The target is primosomal replication protein N from a Gammaproteobacteria bacterium. Its binding site is a stretch of beta strands and neighbouring loops, together with the C-terminal tail, and the binder is a nanobody.

Here is the target: MVVNPGNGGQPDNQLVLTGQLLKSAEVRTTPAGIPIARFVIAHQSRRSEAGQVRDVECRMSVVASGQALSAAVRQQPPGTWLKVTGFLSRAGYRAPDLRVALHALKIETVEIPVE

And here is the starting nanobody: QVQLQESGGGLVQAGGSLRLSCAASGTRLSWFTVGWYRQAPGKEREFVATINIEGDTNYADSVKGRFTISRDNAKNTVYLQMNSLKPEDTAVYYCAVVKYDYATSPANVAYWGQGTQVTVSS

All the structures and binding effects we discuss are computed, not measured. Residues are numbered sequentially along each chain, without an antibody numbering scheme.

We begin in CDR1, with threonine 27 to leucine and phenylalanine 32 to leucine. Thr27 has no stable contact, while Phe32 rests against the target's Trp81, Ile112 and Val114. The variant is predicted to bind more tightly, and we keep both mutations. Leu27 takes over the Val114 contact, and the binder's Gly26 gains a backbone hydrogen bond with target Glu115. A better hold on the tail may explain the gain.

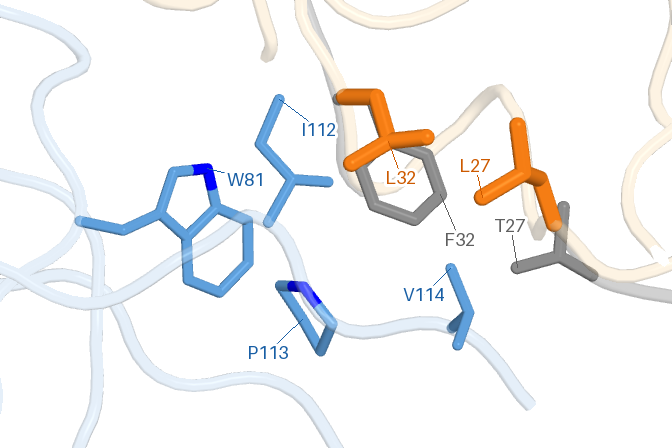
Threonine 27 to leucine and phenylalanine 32 to leucine, with old side chains gray, new ones orange, and target residues including Trp81 and Val114 blue. Only one of the repeated predictions is pictured each time, with dashes for its possible hydrogen bonds; the discussion ignores those that don't recur across predictions.

Next come leucine 27 to glycine and, in CDR3, tyrosine 100 to histidine. Leu27 touches target Val114, and Tyr100 touches target Pro77 and Gly79. Predicted binding is essentially unchanged, so neither is kept. His100 preserves the loop contacts while Gly27 loses Val114, suggesting that contact is dispensable here, unless the mutations offset each other.

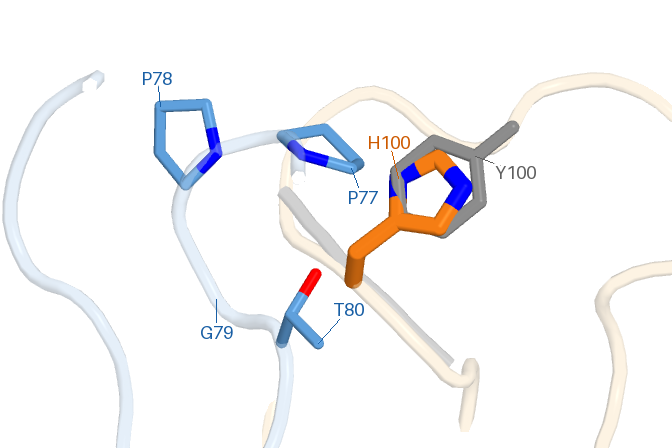
Tyrosine 100 to histidine, beside target Pro77 and Gly79.

Now take valine 98 to isoleucine, where the valine only grazes target Ile112. This variant is predicted to bind more weakly. Isoleucine grazes the same residue, and the contacts don't explain the loss.

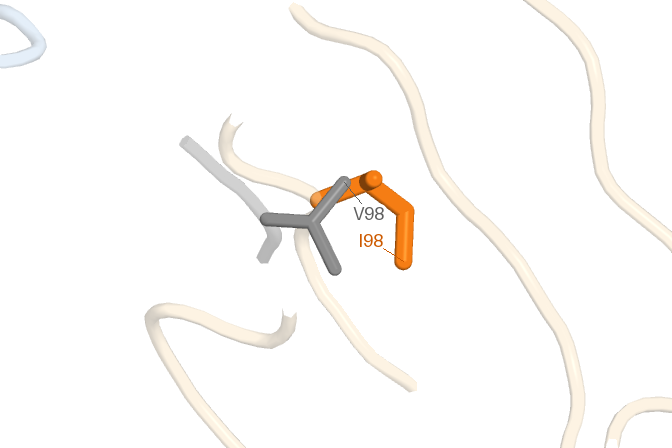
Valine 98 to isoleucine, with no target residue near enough to show.

What about arginine 28 to alanine with tryptophan 31 to asparagine? Arg28 forms a salt bridge with target Asp55 and touches Glu115. Trp31 lies across target Gln44, Ser45 and Arg46, with a backbone hydrogen bond to Gln20. Predicted binding is far weaker, and no reliable pose emerges. Losing a charge pair and a broad aromatic surface together probably removes too much.

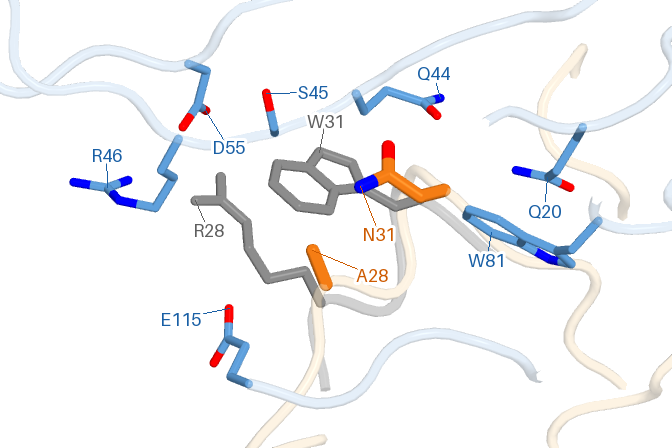
Arginine 28 to alanine and tryptophan 31 to asparagine, overlaid on the earlier pose near target Gln44, Arg46 and Asp55.

Threonine 33 to valine and tyrosine 111 to phenylalanine each remove a hydroxyl. Thr33 brushes target Gln20, and Tyr111 leans on target Val114. The variant is predicted to bind about as tightly as the best design so far, which stays. Both contacts persist, so neither hydroxyl seems important.

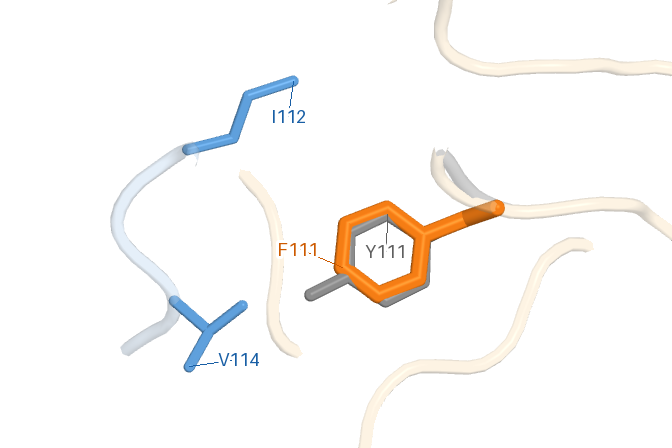
Tyrosine 111 to phenylalanine, beside target Ile112 and Val114.

We turn to valine 98 to lysine with aspartate 101 to glycine. Val98 skims target Ile112, while Asp101 touches target Pro78 and Gly79 and shares a backbone hydrogen bond with Pro78. The prediction is weaker binding. Lys98 still skims Ile112, and Gly101 keeps the bond but loses the packing. Either mutation could be responsible.

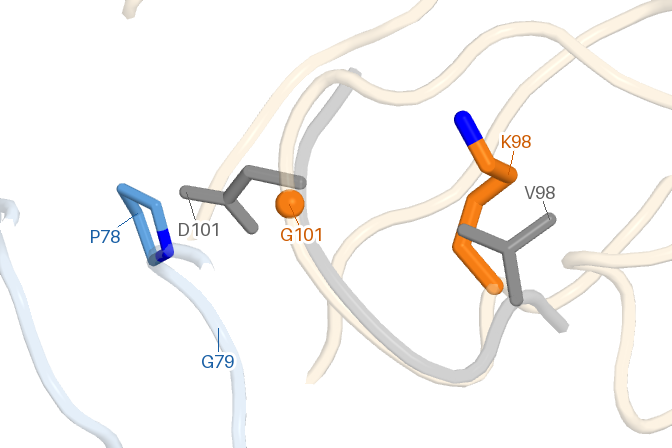
Valine 98 to lysine and aspartate 101 to glycine, with target Pro78 and Gly79.

Back in CDR1, consider glycine 26 to methionine and arginine 28 to threonine. Gly26 bonds to the backbone of target Glu115. Arg28 pairs with target Asp55 but also sits near the target's positive Arg46. This pair is predicted to bind more tightly and joins the best design so far. Met26 keeps the backbone bond, and Thr28 hydrogen-bonds to both Arg46 and Glu115. Those bonds and relief from repulsion plausibly outweigh the lost salt bridge, though methionine may also contribute.

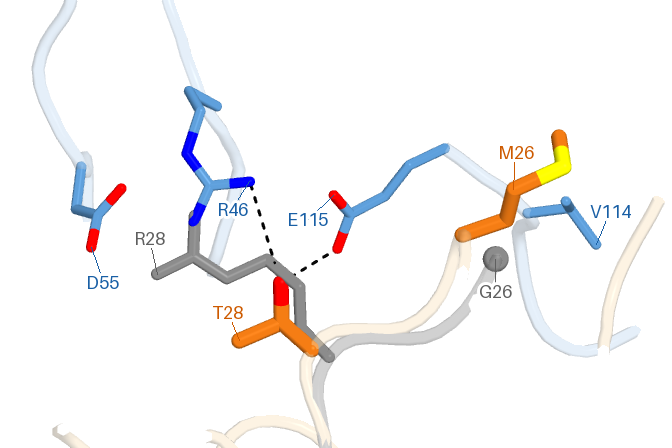
Glycine 26 to methionine and arginine 28 to threonine, among target Arg46, Asp55 and Glu115.

The next variant combines glutamate 54 to tryptophan, in CDR2, with lysine 99 to methionine. Glu54 touches target Leu22 and forms a salt bridge with Arg59; Lys99 lightly contacts target Gly79, Thr80, Trp81 and Ile112. It is predicted to bind far more weakly, without a dependable pose. The missing salt bridge is one possible cause.

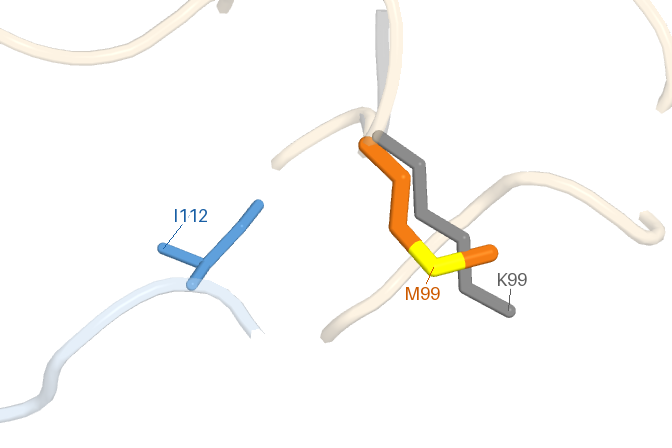
Lysine 99 to methionine, overlaid on the earlier pose beside target Ile112.

Now we have leucine 27 to threonine and tryptophan 31 to tyrosine. Leu27 by now only brushes the target's tail, while Trp31 covers target Gln44, Ser45, Arg46 and Asp55. Modelled binding weakens sharply. Tyr31 reaches only Gln44, and the binder's Thr28 loses its hydrogen bonds. The smaller ring may cover too little, and either mutation could unsettle the loop.

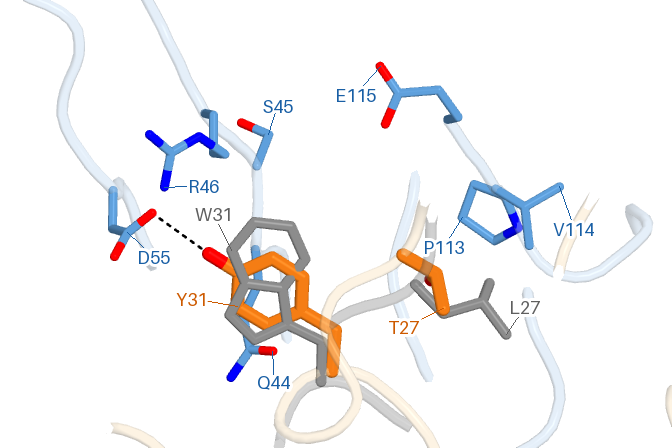
Leucine 27 to threonine and tryptophan 31 to tyrosine, near target Gln44, Arg46 and Val114.

Nearby are threonine 28 to isoleucine and serine 30 to glycine. Thr28 bonds to target Arg46 and Glu115, and Ser30 just reaches target Gln44. The variant is predicted to bind much more weakly. Its pose changes, putting Ile28 against target Trp81 and Val114. Isoleucine lacks threonine's hydroxyl, and glycine may loosen the loop.

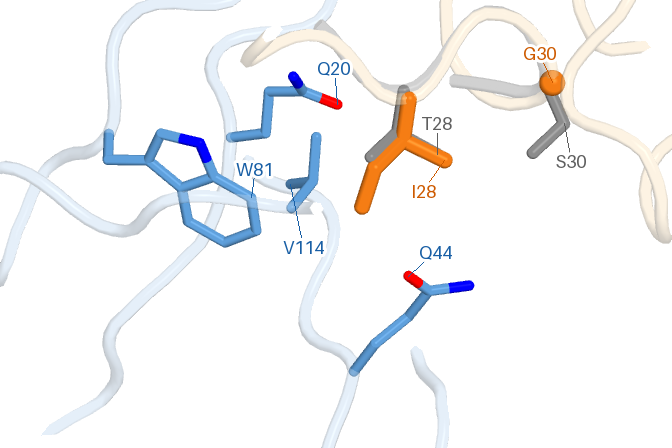
Threonine 28 to isoleucine and serine 30 to glycine near target Trp81 and Val114, with the old binder overlaid on the new pose.

Then come leucine 27 to proline and glutamate 54 to tyrosine. Leu27 grazes target Pro113 and Glu115, and Glu54 meets target Leu22 and Arg59. Far weaker binding is predicted. Tyr54 keeps Leu22 but cannot form the salt bridge, and the binder's Met26 and Thr28 lose their bonds to Glu115, perhaps because proline constrains the backbone between them.

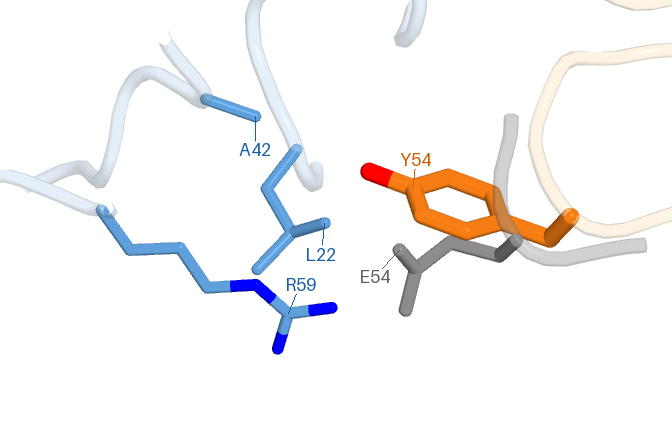
Glutamate 54 to tyrosine, beside target Leu22 and Arg59.

Consider lysine 99 to arginine with tyrosine 111 to leucine. Lys99 makes only glancing contacts, and Tyr111 sits against target Ile112 and Val114. This variant is predicted to bind more weakly. Arg99 gains a salt bridge to the target's Glu111, but the binder's Leu111 loses contact, and CDR1's bonds to target Glu115 disappear. The new charge pair apparently cannot make up for a looser tail.

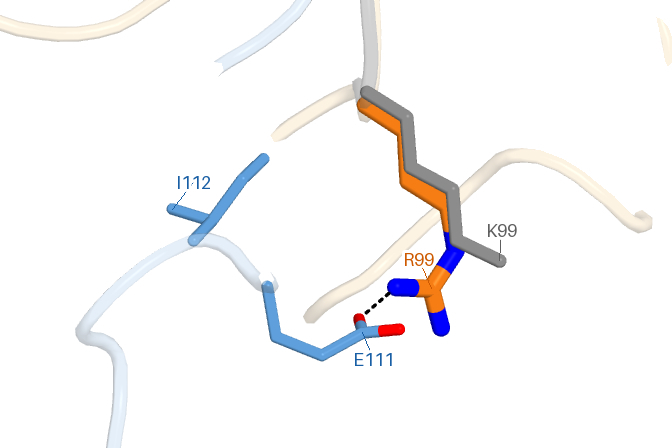
Lysine 99 to arginine, beside target Glu111 and Ile112.

Next are leucine 32 to glutamate and aspartate 101 to leucine. The old residues touch target Trp81 and Pro78, respectively. Predicted binding falls steeply, leaving no trustworthy pose. Placing a charge against hydrophobic Trp81 is probably costly, although we cannot separate the mutations.

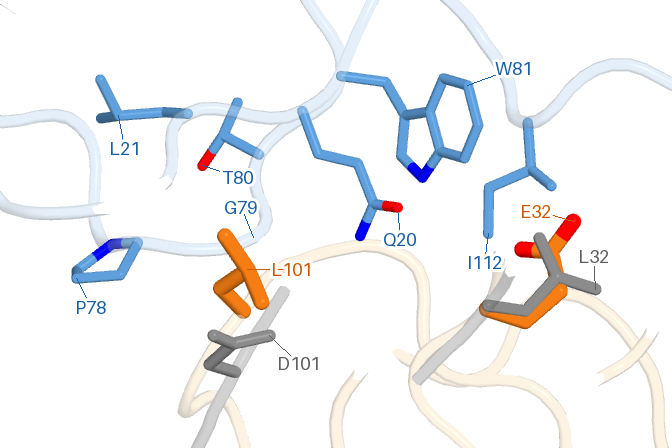
Leucine 32 to glutamate and aspartate 101 to leucine, overlaid on the earlier pose near target Pro78 and Trp81.

What does lysine 99 to asparagine do alone? Lys99 skirts target Gly79, Thr80, Trp81 and Ile112. The nanobody is predicted to bind more weakly. Asn99 makes the same faint contacts, so they offer no explanation.

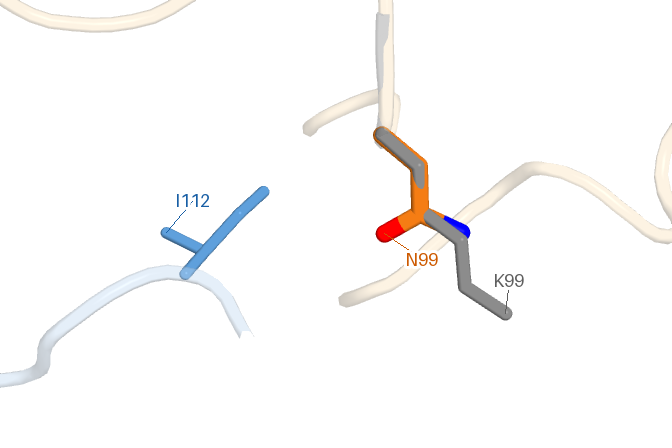
Lysine 99 to asparagine, beside target Ile112.

Leucine 27 to isoleucine alters a side chain that skims target Pro113 and Glu115. Modelled binding is weaker. Ile27 still brushes the tail, but the binder's Thr28 loses its backbone bond to Glu115, and Trp31 loses target Asp55. Branching nearer the backbone may shift the loop.

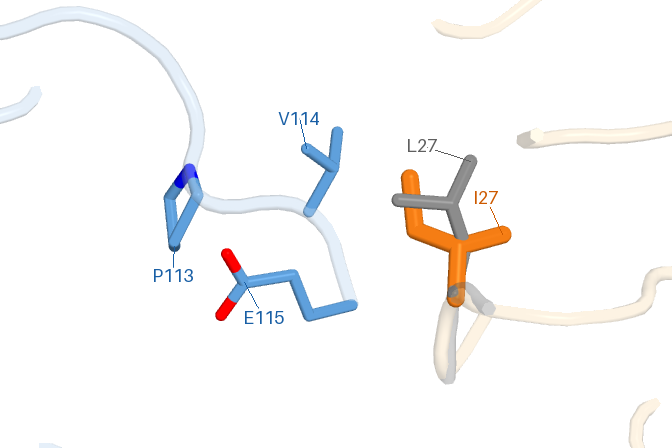
Leucine 27 to isoleucine, beside target Pro113, Val114 and Glu115.

Now take aspartate 101 to tyrosine. Asp101 touches target Pro78 and bonds to its backbone. The variant is predicted to bind more tightly and becomes the best design so far. Tyr101 retains that bond while spreading over target Gln20, Leu22, Pro78 and Gly79. Its neighbours Tyr100 and Tyr102 pick up target Thr80 and Pro78, respectively. The ring seems to cover surface that aspartate leaves open.

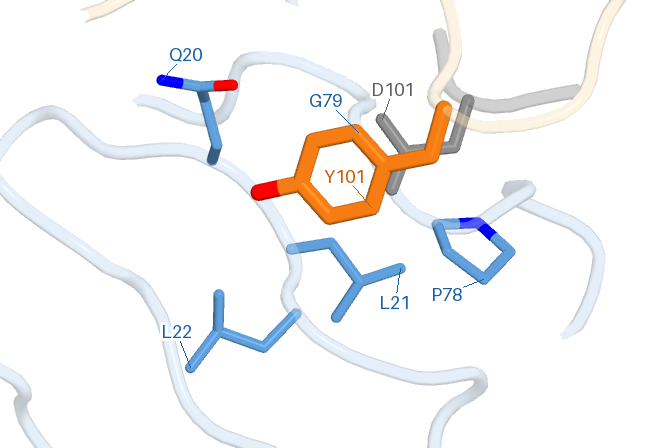
Aspartate 101 to tyrosine, among target Gln20, Leu22, Pro78 and Gly79.

From there come leucine 27 to threonine and tyrosine 101 to asparagine. Leu27 grazes the target's tail, and Tyr101 covers the patch just described. The prediction is much weaker binding. Asn101 holds only target Pro78, Thr27 has no stable contact, and Thr28 loses its backbone bond to target Glu115. Both loops probably share the damage.

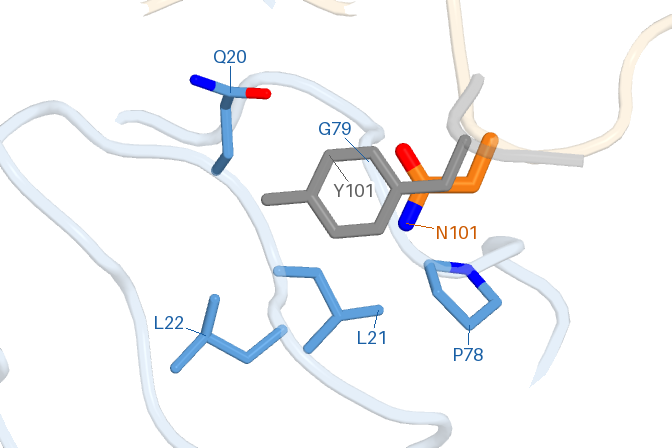
Tyrosine 101 to asparagine, among target Gln20, Leu22 and Pro78.

Another variant pairs methionine 26 to glutamate with tryptophan 31 to threonine. Met26 touches target Val114 and bonds to Glu115, while Trp31 spans target Gln44, Ser45, Arg46 and Asp55. It is predicted to bind far more weakly. Glu26 keeps only the backbone bond, Thr31 touches only Gln44, and Thr28 loses its bond to Arg46. Reduced packing is a likely cause.

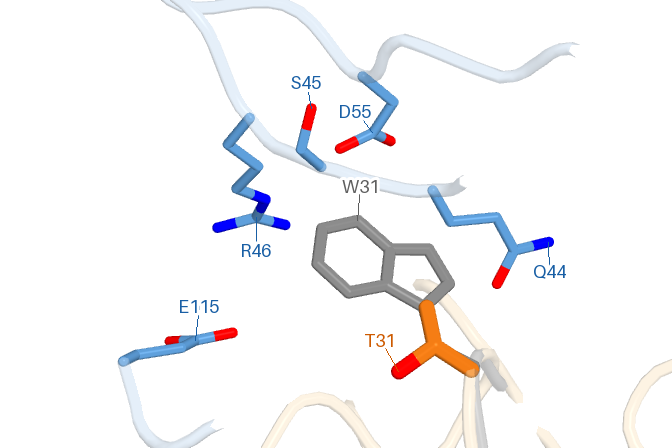
Tryptophan 31 to threonine, near target Gln44, Arg46 and Asp55.

The best design overall therefore carries Met26, Leu27, Thr28, Leu32 and Tyr101. It is predicted to bind far more tightly than the starting nanobody, with a confidently modelled interface.

Here is its sequence: QVQLQESGGGLVQAGGSLRLSCAASMLTLSWLTVGWYRQAPGKEREFVATINIEGDTNYADSVKGRFTISRDNAKNTVYLQMNSLKPEDTAVYYCAVVKYYYATSPANVAYWGQGTQVTVSS

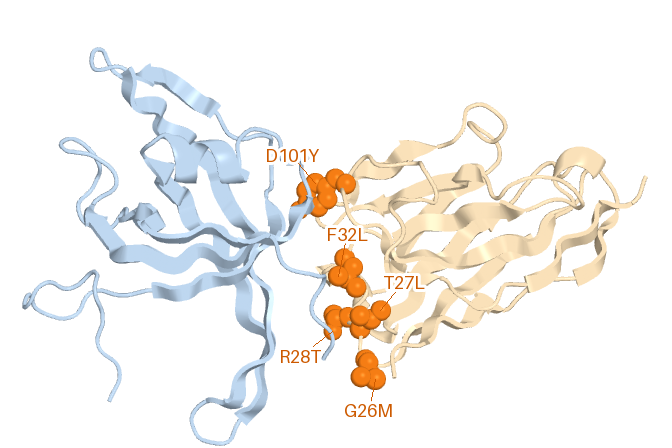
The final complex, with the target pale blue, the binder pale orange and the mutated side chains as orange spheres.

So what does this target want? The predictions favor a CDR1 that holds the target's Glu115 and Arg46 through hydrogen bonds, using the backbone at binder position 26 and a small, polar threonine at 28. They favor broad aromatic side chains, with Trp31 across the target's strands and Tyr101 between target Leu22 and Pro78. They also appear to favor a hydrophobic residue at 32 against target Trp81 and an acidic one at 54 opposite target Arg59, although the evidence at 26, 28, 31, 32 and 54 comes from paired mutations.

The predictions argue against shrinking those aromatic rings or disturbing the bonds to the tail. They also discourage treating light contact as freedom to mutate: the binder's Leu27, Val98 and Lys99 hardly touch the target, yet a single substitution at each weakens predicted binding.